# Side-chain changes in a minibinder against an archaeal PadR-like regulator

The starting design was a 64-residue minibinder that laid two helices across a mostly helical face of its target, an archaeal transcriptional regulator of the PadR-like family.

Target sequence: MYDLTGFQRDLLYVVAGLDDPHGLAIKDELEDYYEKEIHHGRLYPNLDTLVEKGLIEKSQRDRRTNEYSTTRRGTREIEARTEWEAGDIDHDG

Starting binder: MSEAQREKIRRKRDNARFFGLVLGHAIRTLRANRGKGPAYRRAAAHVRFVRRLFRKAVAAYRAS

A model of the two together, with the target as the first chain:
């Protein structure tokens, strides 16, 4: 998560929060959140970046539709961030 | 029930727990930005976003 843009972080959250979403479901969720349109030219290159980083995986559901899910690494990145933010170990800092 | 099915159910439970923790953090951030105008509005939008994902994750787990 440290090296992700805010948009890419939001994408990762949506993929983790939805049950194996296809691209349209991801787009719809983010458009509701941002309250504006998200172009194909922004959405899919950023999903592909998350795939390249090993945080999500893409599978073909049918001829025109891809499905996305978090990988083990993607889940660990989310969980590690959450454990840090919820961390109860008092640091001098 | 197969091990693969058990693993999917565990994943749905873990997702619901995850978004519950993120929601708690988001609410604390919202409260910390009270009176800060744009920062408060952004934090409020983030709470709404995470709460929606939390509800969907809980619903997916309940349906499993």
């Amino acid at each position: 998560m440290y090296d992700l843009t805010g948009f890419q972080r939001d994408l990762l959250y949506v993929v983790a929060g939805l049950d194996d979403p296809h691209g349209l479901a991801i787009k719809d969720e983010l458009e509701d959140y941002y309250e504006k349109e998200i172009h194909h030219g922004r959405l899919y290159p950023n999903l592909d970046t998350l795939v390249e980083k090993g945080l999500i995986e893409k599978s073909q559901r049918d001829r025109r539709t891809n499905e996305y899910s978090t990988t083990r690494r993607g889940t660990r990145e989310i969980e590690a961030r959450t454990e840090w933010e919820a961390g109860d170990i008092d640091h001098d800092g | 029930m197969s091990e693969a099915q058990r693993e999917k159910i565990r994943r749905k439970r873990d997702n619901a727990r995850f978004f519950g923790l993120v929601l708690g953090h988001a609410i604390r951030t919202l409260r910390a930005n009270r009176g800060k105008g744009p920062a408060y509005r952004r934090a409020a939008a983030h709470v709404r976003f995470v709460r929606r994902l939390f509800r969907k994750a809980v619903a997916a787990y309940r349906a499993s």

From binder helix 1, Phe18 and Phe19 gathered around target Tyr13, while Arg11 and Lys12 paired with Asp20 and Asp19 in a target loop. From helix 2, Phe49 and Leu53 rested against target Val14, and Arg52 and Lys56 formed salt bridges with target Glu29.

All structures and outcomes here were computed, and nothing was measured in a laboratory. Each mutant was made from, and compared with, the best design so far, called the parent sequence.

## 1. Ala45Trp

Ala45, on binder helix 2, only grazed target Tyr33. With tryptophan in its place, predicted binding was essentially unchanged, and the parent sequence was kept. Trp45 lay against Tyr33 and made a backbone hydrogen bond with it, but the binder shifted and its Phe18 traded target Tyr13 and Thr82 for Thr75. Gains and losses may have cancelled.

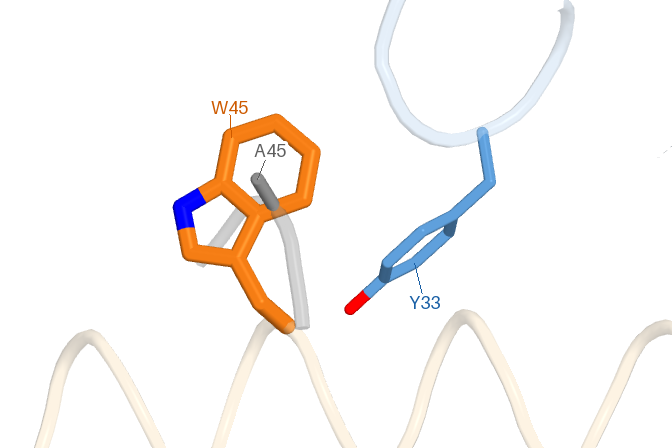
Ala45Trp beside target Tyr33, with the old side chain in gray, the new one in orange and target residues in blue. In every panel, a dashed line is a polar contact in that particular model; the discussion ignores those that don't recur across predictions.

## 2. Arg52Lys

Binder Arg52, which formed salt bridges with target Glu29 and Asp32, was changed to lysine. The mutant came out ahead in the prediction and became the parent sequence. Lys52 kept the positive charge suited to this acidic patch and met the same partners, so the contacts did not explain the gain.

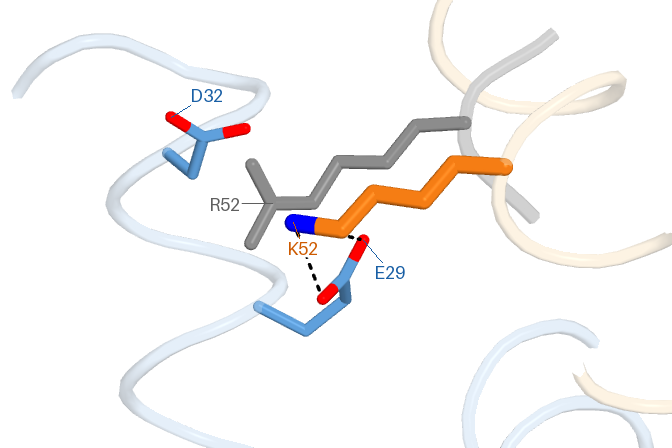
Arg52Lys with target Glu29 and Asp32.

## 3. Leu53Ile

On binder helix 2, Leu53 nestled among target Tyr13, Val14, Gly17, Leu18 and Glu29. Changing it to isoleucine was expected to reduce affinity greatly, so leucine stayed. The mutant could not be placed reliably on the target. Isoleucine has the same atoms as leucine but branches nearer the backbone, which may have spoiled a close fit.

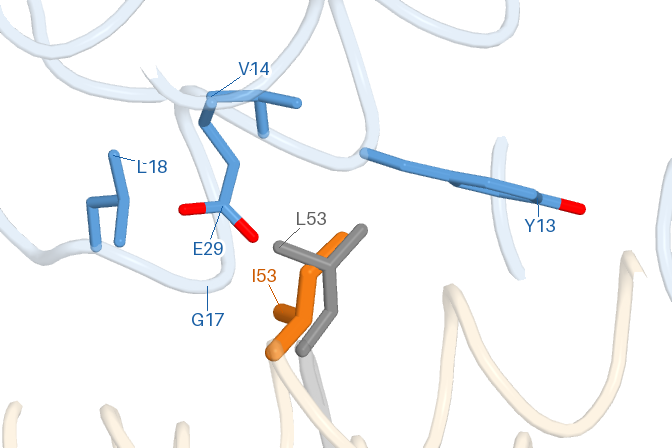
Leu53Ile among target Tyr13, Val14, Gly17, Leu18 and Glu29.

## 4. Arg11Asp

In the parent sequence, Arg11 on helix 1 donated a hydrogen bond to the backbone of target Thr70. The aspartate mutant was expected to be a much weaker binder and was set aside. Its position on the target was uncertain. Aspartate cannot supply that hydrogen bond, and its negative charge was probably unwelcome near target Asp20.

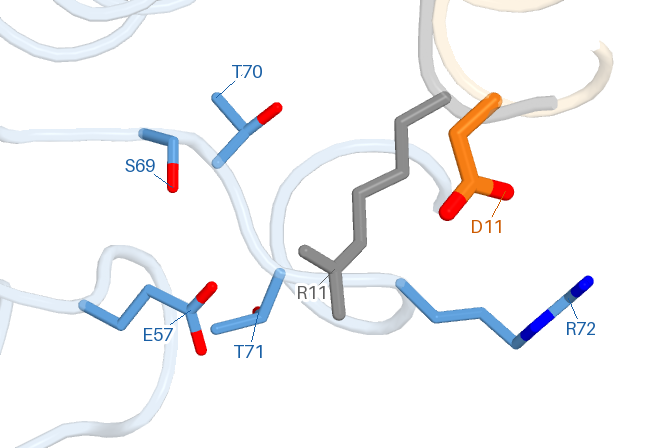
Arg11Asp, laid onto the pose of the parent sequence, with target Glu57, Ser69, Thr70, Thr71 and Arg72.

## 5. Lys12Arg

Binder Lys12 made a salt bridge with Asp19 in the target loop. With arginine there, predicted binding was greatly improved, and the change was carried forward. Arg12 preserved the bridge, while its neighbor Arg11 gained one to target Asp20. The longer reach and broad charged group of arginine may have let the pair sit better against the acidic loop.

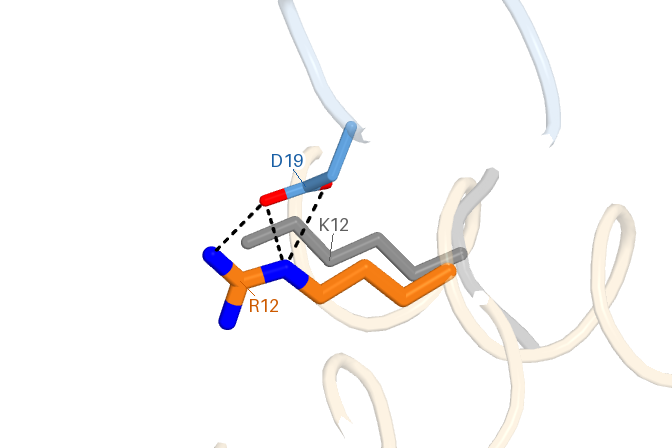
Lys12Arg with target Asp19.

## 6. Phe49Gln

Glutamine replaced binder Phe49, whose ring lay against target Tyr13, Val14 and Tyr33. This mutant came out far behind in the prediction and was dropped. No dependable arrangement of the complex emerged. A flexible, polar amide was probably a poor substitute for a flat hydrophobic ring among these aromatic and aliphatic side chains.

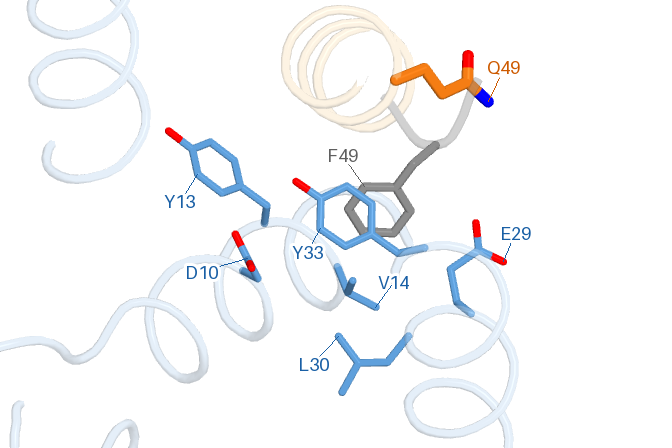
Phe49Gln with target Asp10, Tyr13, Val14, Glu29, Leu30 and Tyr33.

## 7. Phe18Val

Phe18, on binder helix 1, touched target Tyr13, Ile78 and Glu79. The change to valine was expected to enhance affinity greatly, and it entered the parent sequence. Val18 gave up Tyr13 and settled against target Thr75, Ile78 and Glu79. Binder Asn15 gained a hydrogen bond to Thr75, and binder His25 reached target Glu85 and Ile89. The smaller side chain apparently let helix 1 lie better along this target helix.

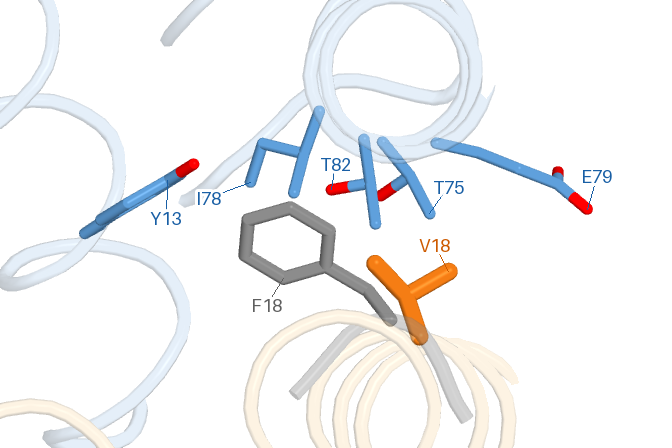
Phe18Val with target Tyr13, Thr75, Ile78, Glu79 and Thr82.

## 8. Phe49Tyr

Binder Phe49 now contacted target Asp10, Tyr13, Val14 and Tyr33, and the change to tyrosine added a hydroxyl to its ring. Predicted binding was sharply reduced, so phenylalanine remained. Tyr49 held on to Val14 and Tyr33 but lost Asp10 and Tyr13. Together with the glutamine mutant, this suggested that the site tolerated polar groups poorly.

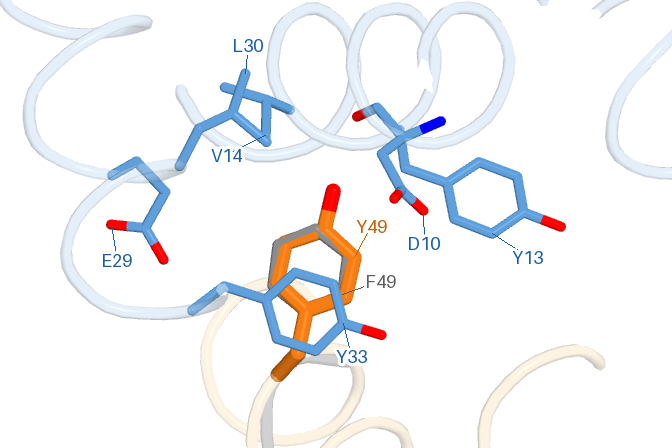
Phe49Tyr with target Asp10, Tyr13, Val14, Glu29, Leu30 and Tyr33.

## 9. Arg12Pro

Proline took the place of binder Arg12, which leaned on target Asp19 and paired with its charge. The mutant fell far behind in the prediction and was discarded. Pro12 had no lasting target contact, the binder moved, and its Lys8 and Leu53 lost target Asp20 and Leu18, respectively. Besides removing the charge, proline probably disturbed helix 1, since it lacks a backbone amide hydrogen.

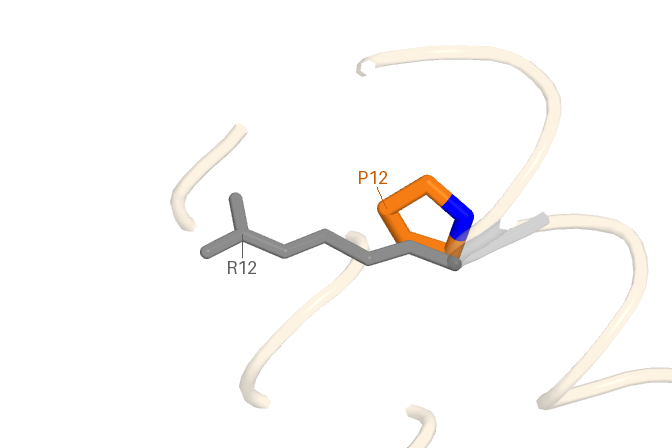
Arg12Pro, with the old binder laid onto the new pose and no target residue near enough to draw.

## 10. Leu53Tyr

Binder Leu53, still among target Tyr13, Val14, Gly17, Leu18 and Glu29, was changed to tyrosine. A much weaker binder was expected, and leucine was retained. Tyr53 made a hydrogen bond to Glu29 but no longer touched Tyr13 or Val14. As with isoleucine, a different shape seemed to fit poorly, and the polar contact did not appear to compensate.

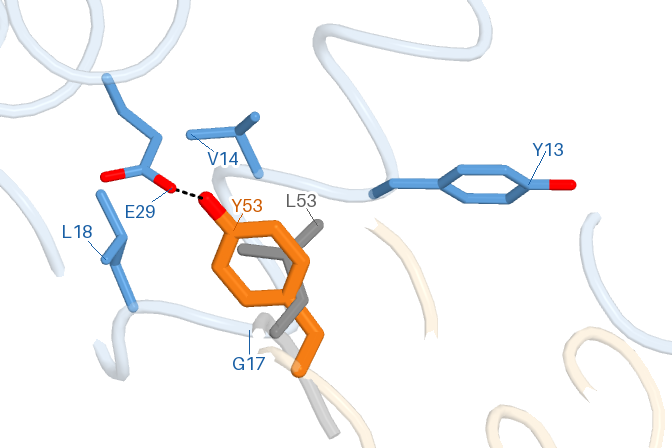
Leu53Tyr among target Tyr13, Val14, Gly17, Leu18 and Glu29.

## 11. Lys52Arg

Binder Lys52, paired with target Glu29 and Asp32, was returned to arginine. The two came out about level in the prediction, so lysine stayed. Arg52 bridged only to Glu29, while binder Val22 and Phe49 picked up target Thr82 and Leu30, respectively. The earlier advantage of lysine may have depended on the rest of the sequence, which had since changed.

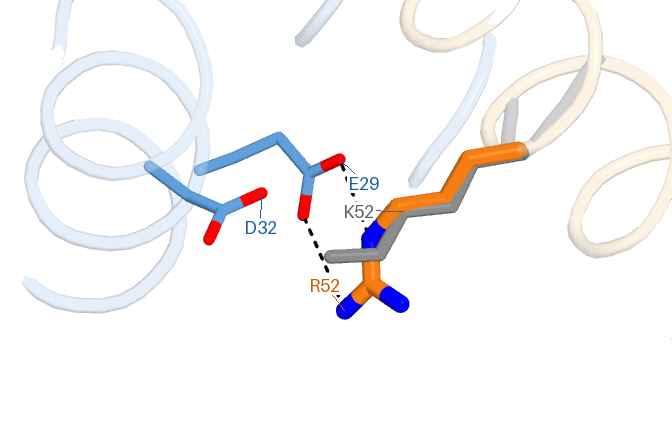
Lys52Arg with target Glu29 and Asp32.

## 12. Thr29Ile

Thr29, late in binder helix 1, just brushed target Ile89. Isoleucine left predicted binding about the same and was not adopted. Ile29 also made only glancing contact with Ile89, so it was probably too peripheral for the extra hydrophobic surface to matter.

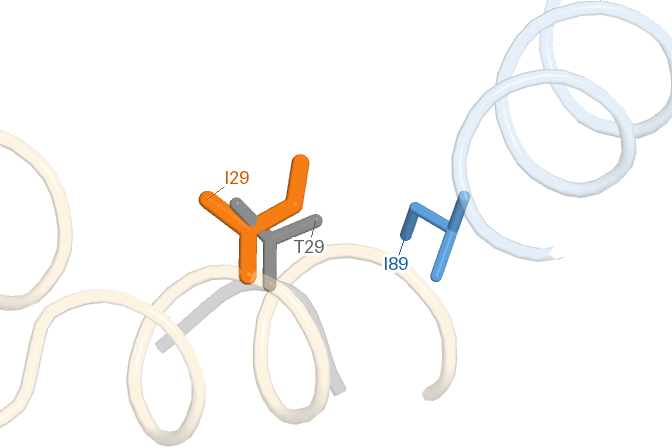
Thr29Ile near target Ile89.

## 13. Phe19Trp

Binder Phe19 covered target Tyr13, Ala16 and Gly17. Enlarging it to tryptophan was expected to reduce affinity substantially, and the change was rejected. Trp19 met the same residues, but binder Arg12 lost its packing against target Asp19, and binder Asn15 lost its packing against target Ala16 and its hydrogen bond to target Thr70. The bulkier ring may have pushed these neighbors away from the surface.

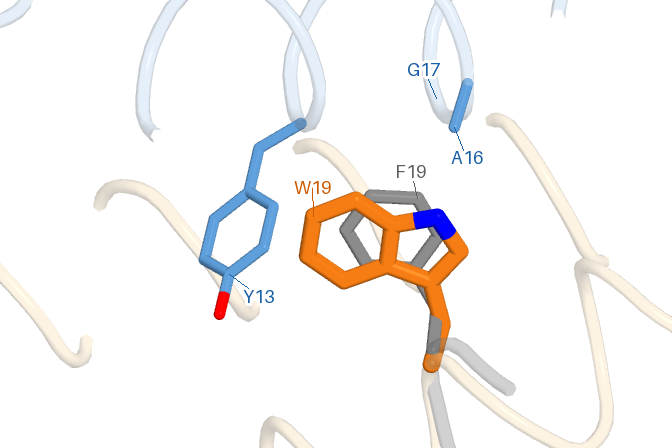
Phe19Trp with target Tyr13, Ala16 and Gly17.

## 14. Asp14Pro

Binder Asp14, in marginal contact with target Thr75, was changed to proline. The mutant came out behind in the prediction and was not kept. Pro14 likewise hardly reached Thr75. Binder Lys8 gained contacts with the acidic target loop, while binder Arg12 and His25 lost packing against target Asp19 and Ile89. Strain from proline within helix 1 was a plausible cause.

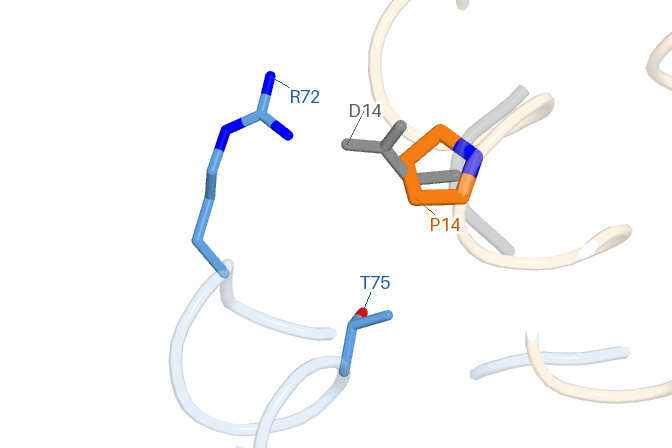
Asp14Pro with target Arg72 and Thr75.

## 15. Ala60Asp

Near the end of binder helix 2, Ala60 rested against target Asp19. With aspartate there, predicted binding was little changed, and alanine was kept. Asp60 still touched Asp19, bringing like charges together. Exposure to solvent at the rim of the interface may have softened the repulsion.

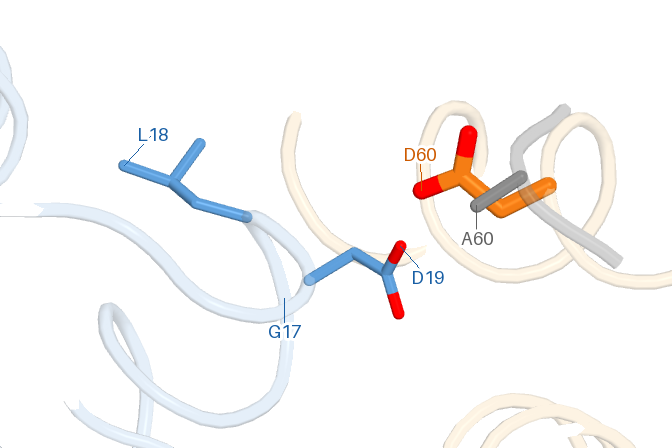
Ala60Asp with target Gly17, Leu18 and Asp19.

## 16. His25Lys

His25, on binder helix 1, lay against target Thr82, Glu85 and Ile89. The lysine mutant was expected to bind about as well, leaving the parent sequence in place. Lys25 touched only Glu85 and formed no salt bridge, suggesting that the other histidine contacts contributed little.

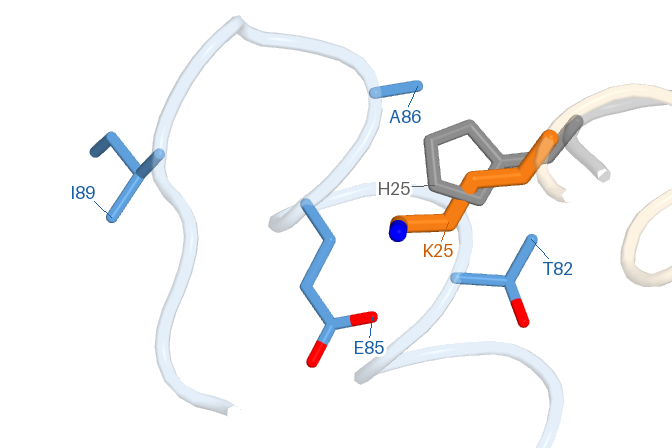
His25Lys with target Thr82, Glu85, Ala86 and Ile89.

## 17. Phe19Leu

Leucine replaced binder Phe19, which sat over target Tyr13, Ala16 and Gly17. This mutant was expected to be a stronger binder and became the parent sequence. Leu19 kept Tyr13 and Ala16 but not Gly17. Binder Asn15 lost its hydrogen bond to target Thr75, and binder Phe49 lost Tyr13. These losses did not explain the gain, although the contrast with tryptophan suggested that a smaller hydrophobic residue fitted more comfortably.

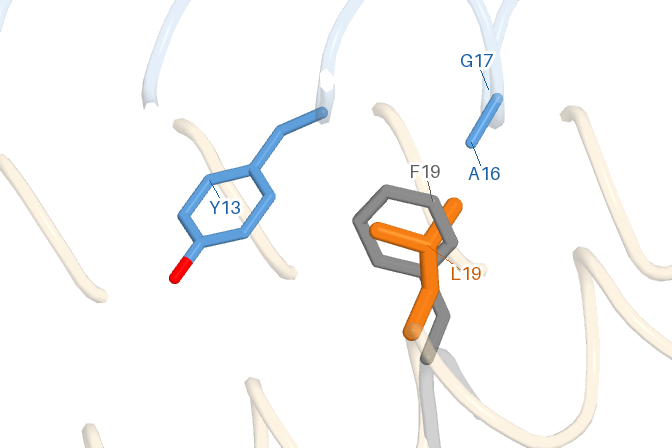
Phe19Leu with target Tyr13, Ala16 and Gly17.

## 18. Phe54His

Phe54, on binder helix 2, had no persistent contact with the target. Changing it to histidine was expected to leave affinity much the same, and phenylalanine stayed. His54 did not engage the target either, which probably accounted for the tolerance.

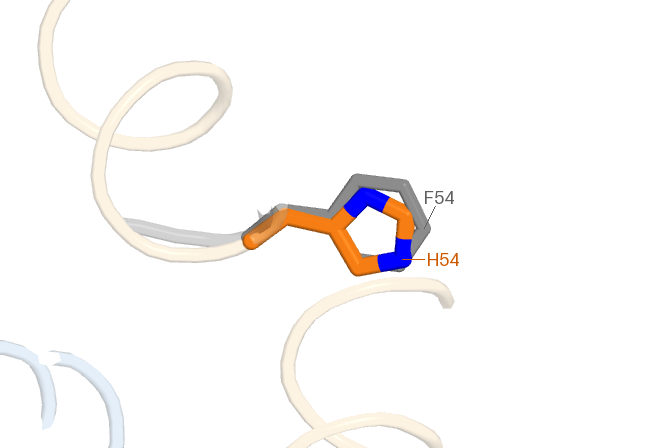
Phe54His, with no target residue near enough to draw.

## 19. Arg17Asn

Binder Arg17 formed a salt bridge from helix 1 to target Glu79. The asparagine mutant came out roughly even in the prediction and was not carried forward. Asn17 found no stable partner on the target, while binder Phe49 gained contact with target Leu30. The bridge may have been worth little, as is common for ion pairs exposed to water.

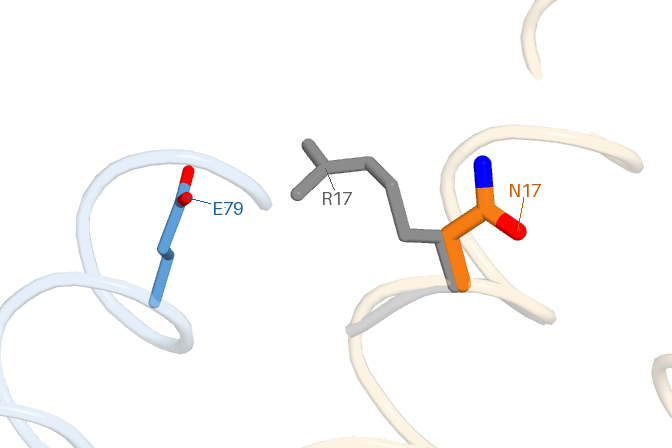
Arg17Asn with target Glu79.

## The resulting design

The best design carried Lys12Arg, Phe18Val, Phe19Leu and Arg52Lys. It came out far ahead of the starting design in the prediction, and its interface was modelled with confidence.

Final binder: MSEAQREKIRRRRDNARVLGLVLGHAIRTLRANRGKGPAYRRAAAHVRFVRKLFRKAVAAYRAS

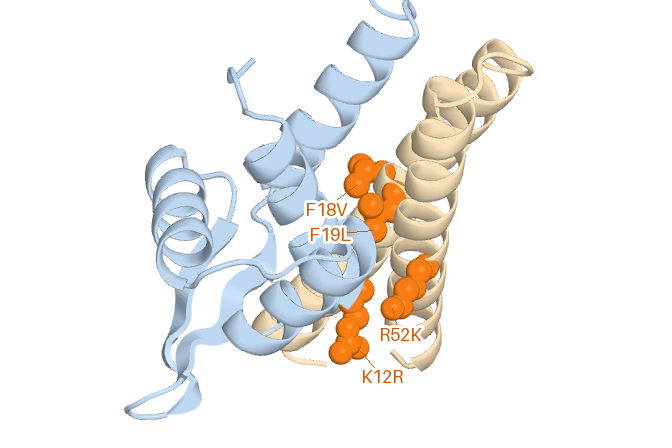
The whole final complex, with the target in pale blue, the binder in pale orange and the side chains that differ from the start as orange spheres.

## What the predictions favored for this target

The predictions favored a closely fitted hydrophobic center over the target helix bearing Tyr13, Val14, Ala16 and Gly17. On binder helix 2, this meant phenylalanine at 49 and leucine at 53, where even similar side chains fell far behind. On helix 1, smaller aliphatic residues were preferred to phenylalanine: leucine at 19, and valine at 18 against target Thr75 and Ile78.

Around that center, they favored positive charge facing the target's acidic patches. Binder Arg11 and Arg12 served target Asp20 and Asp19. Binder Lys52 served target Glu29 and Asp32, although arginine did about as well there in a later parent sequence. Binder positions 17, 25, 29, 45, 54 and 60 each tolerated the one alternative tried, without predicted benefit.

The changes to avoid, by these predictions, were polar groups at binder position 49, branching near the backbone or a large ring at 53, extra bulk at 19, negative charge at 11, and proline within helix 1.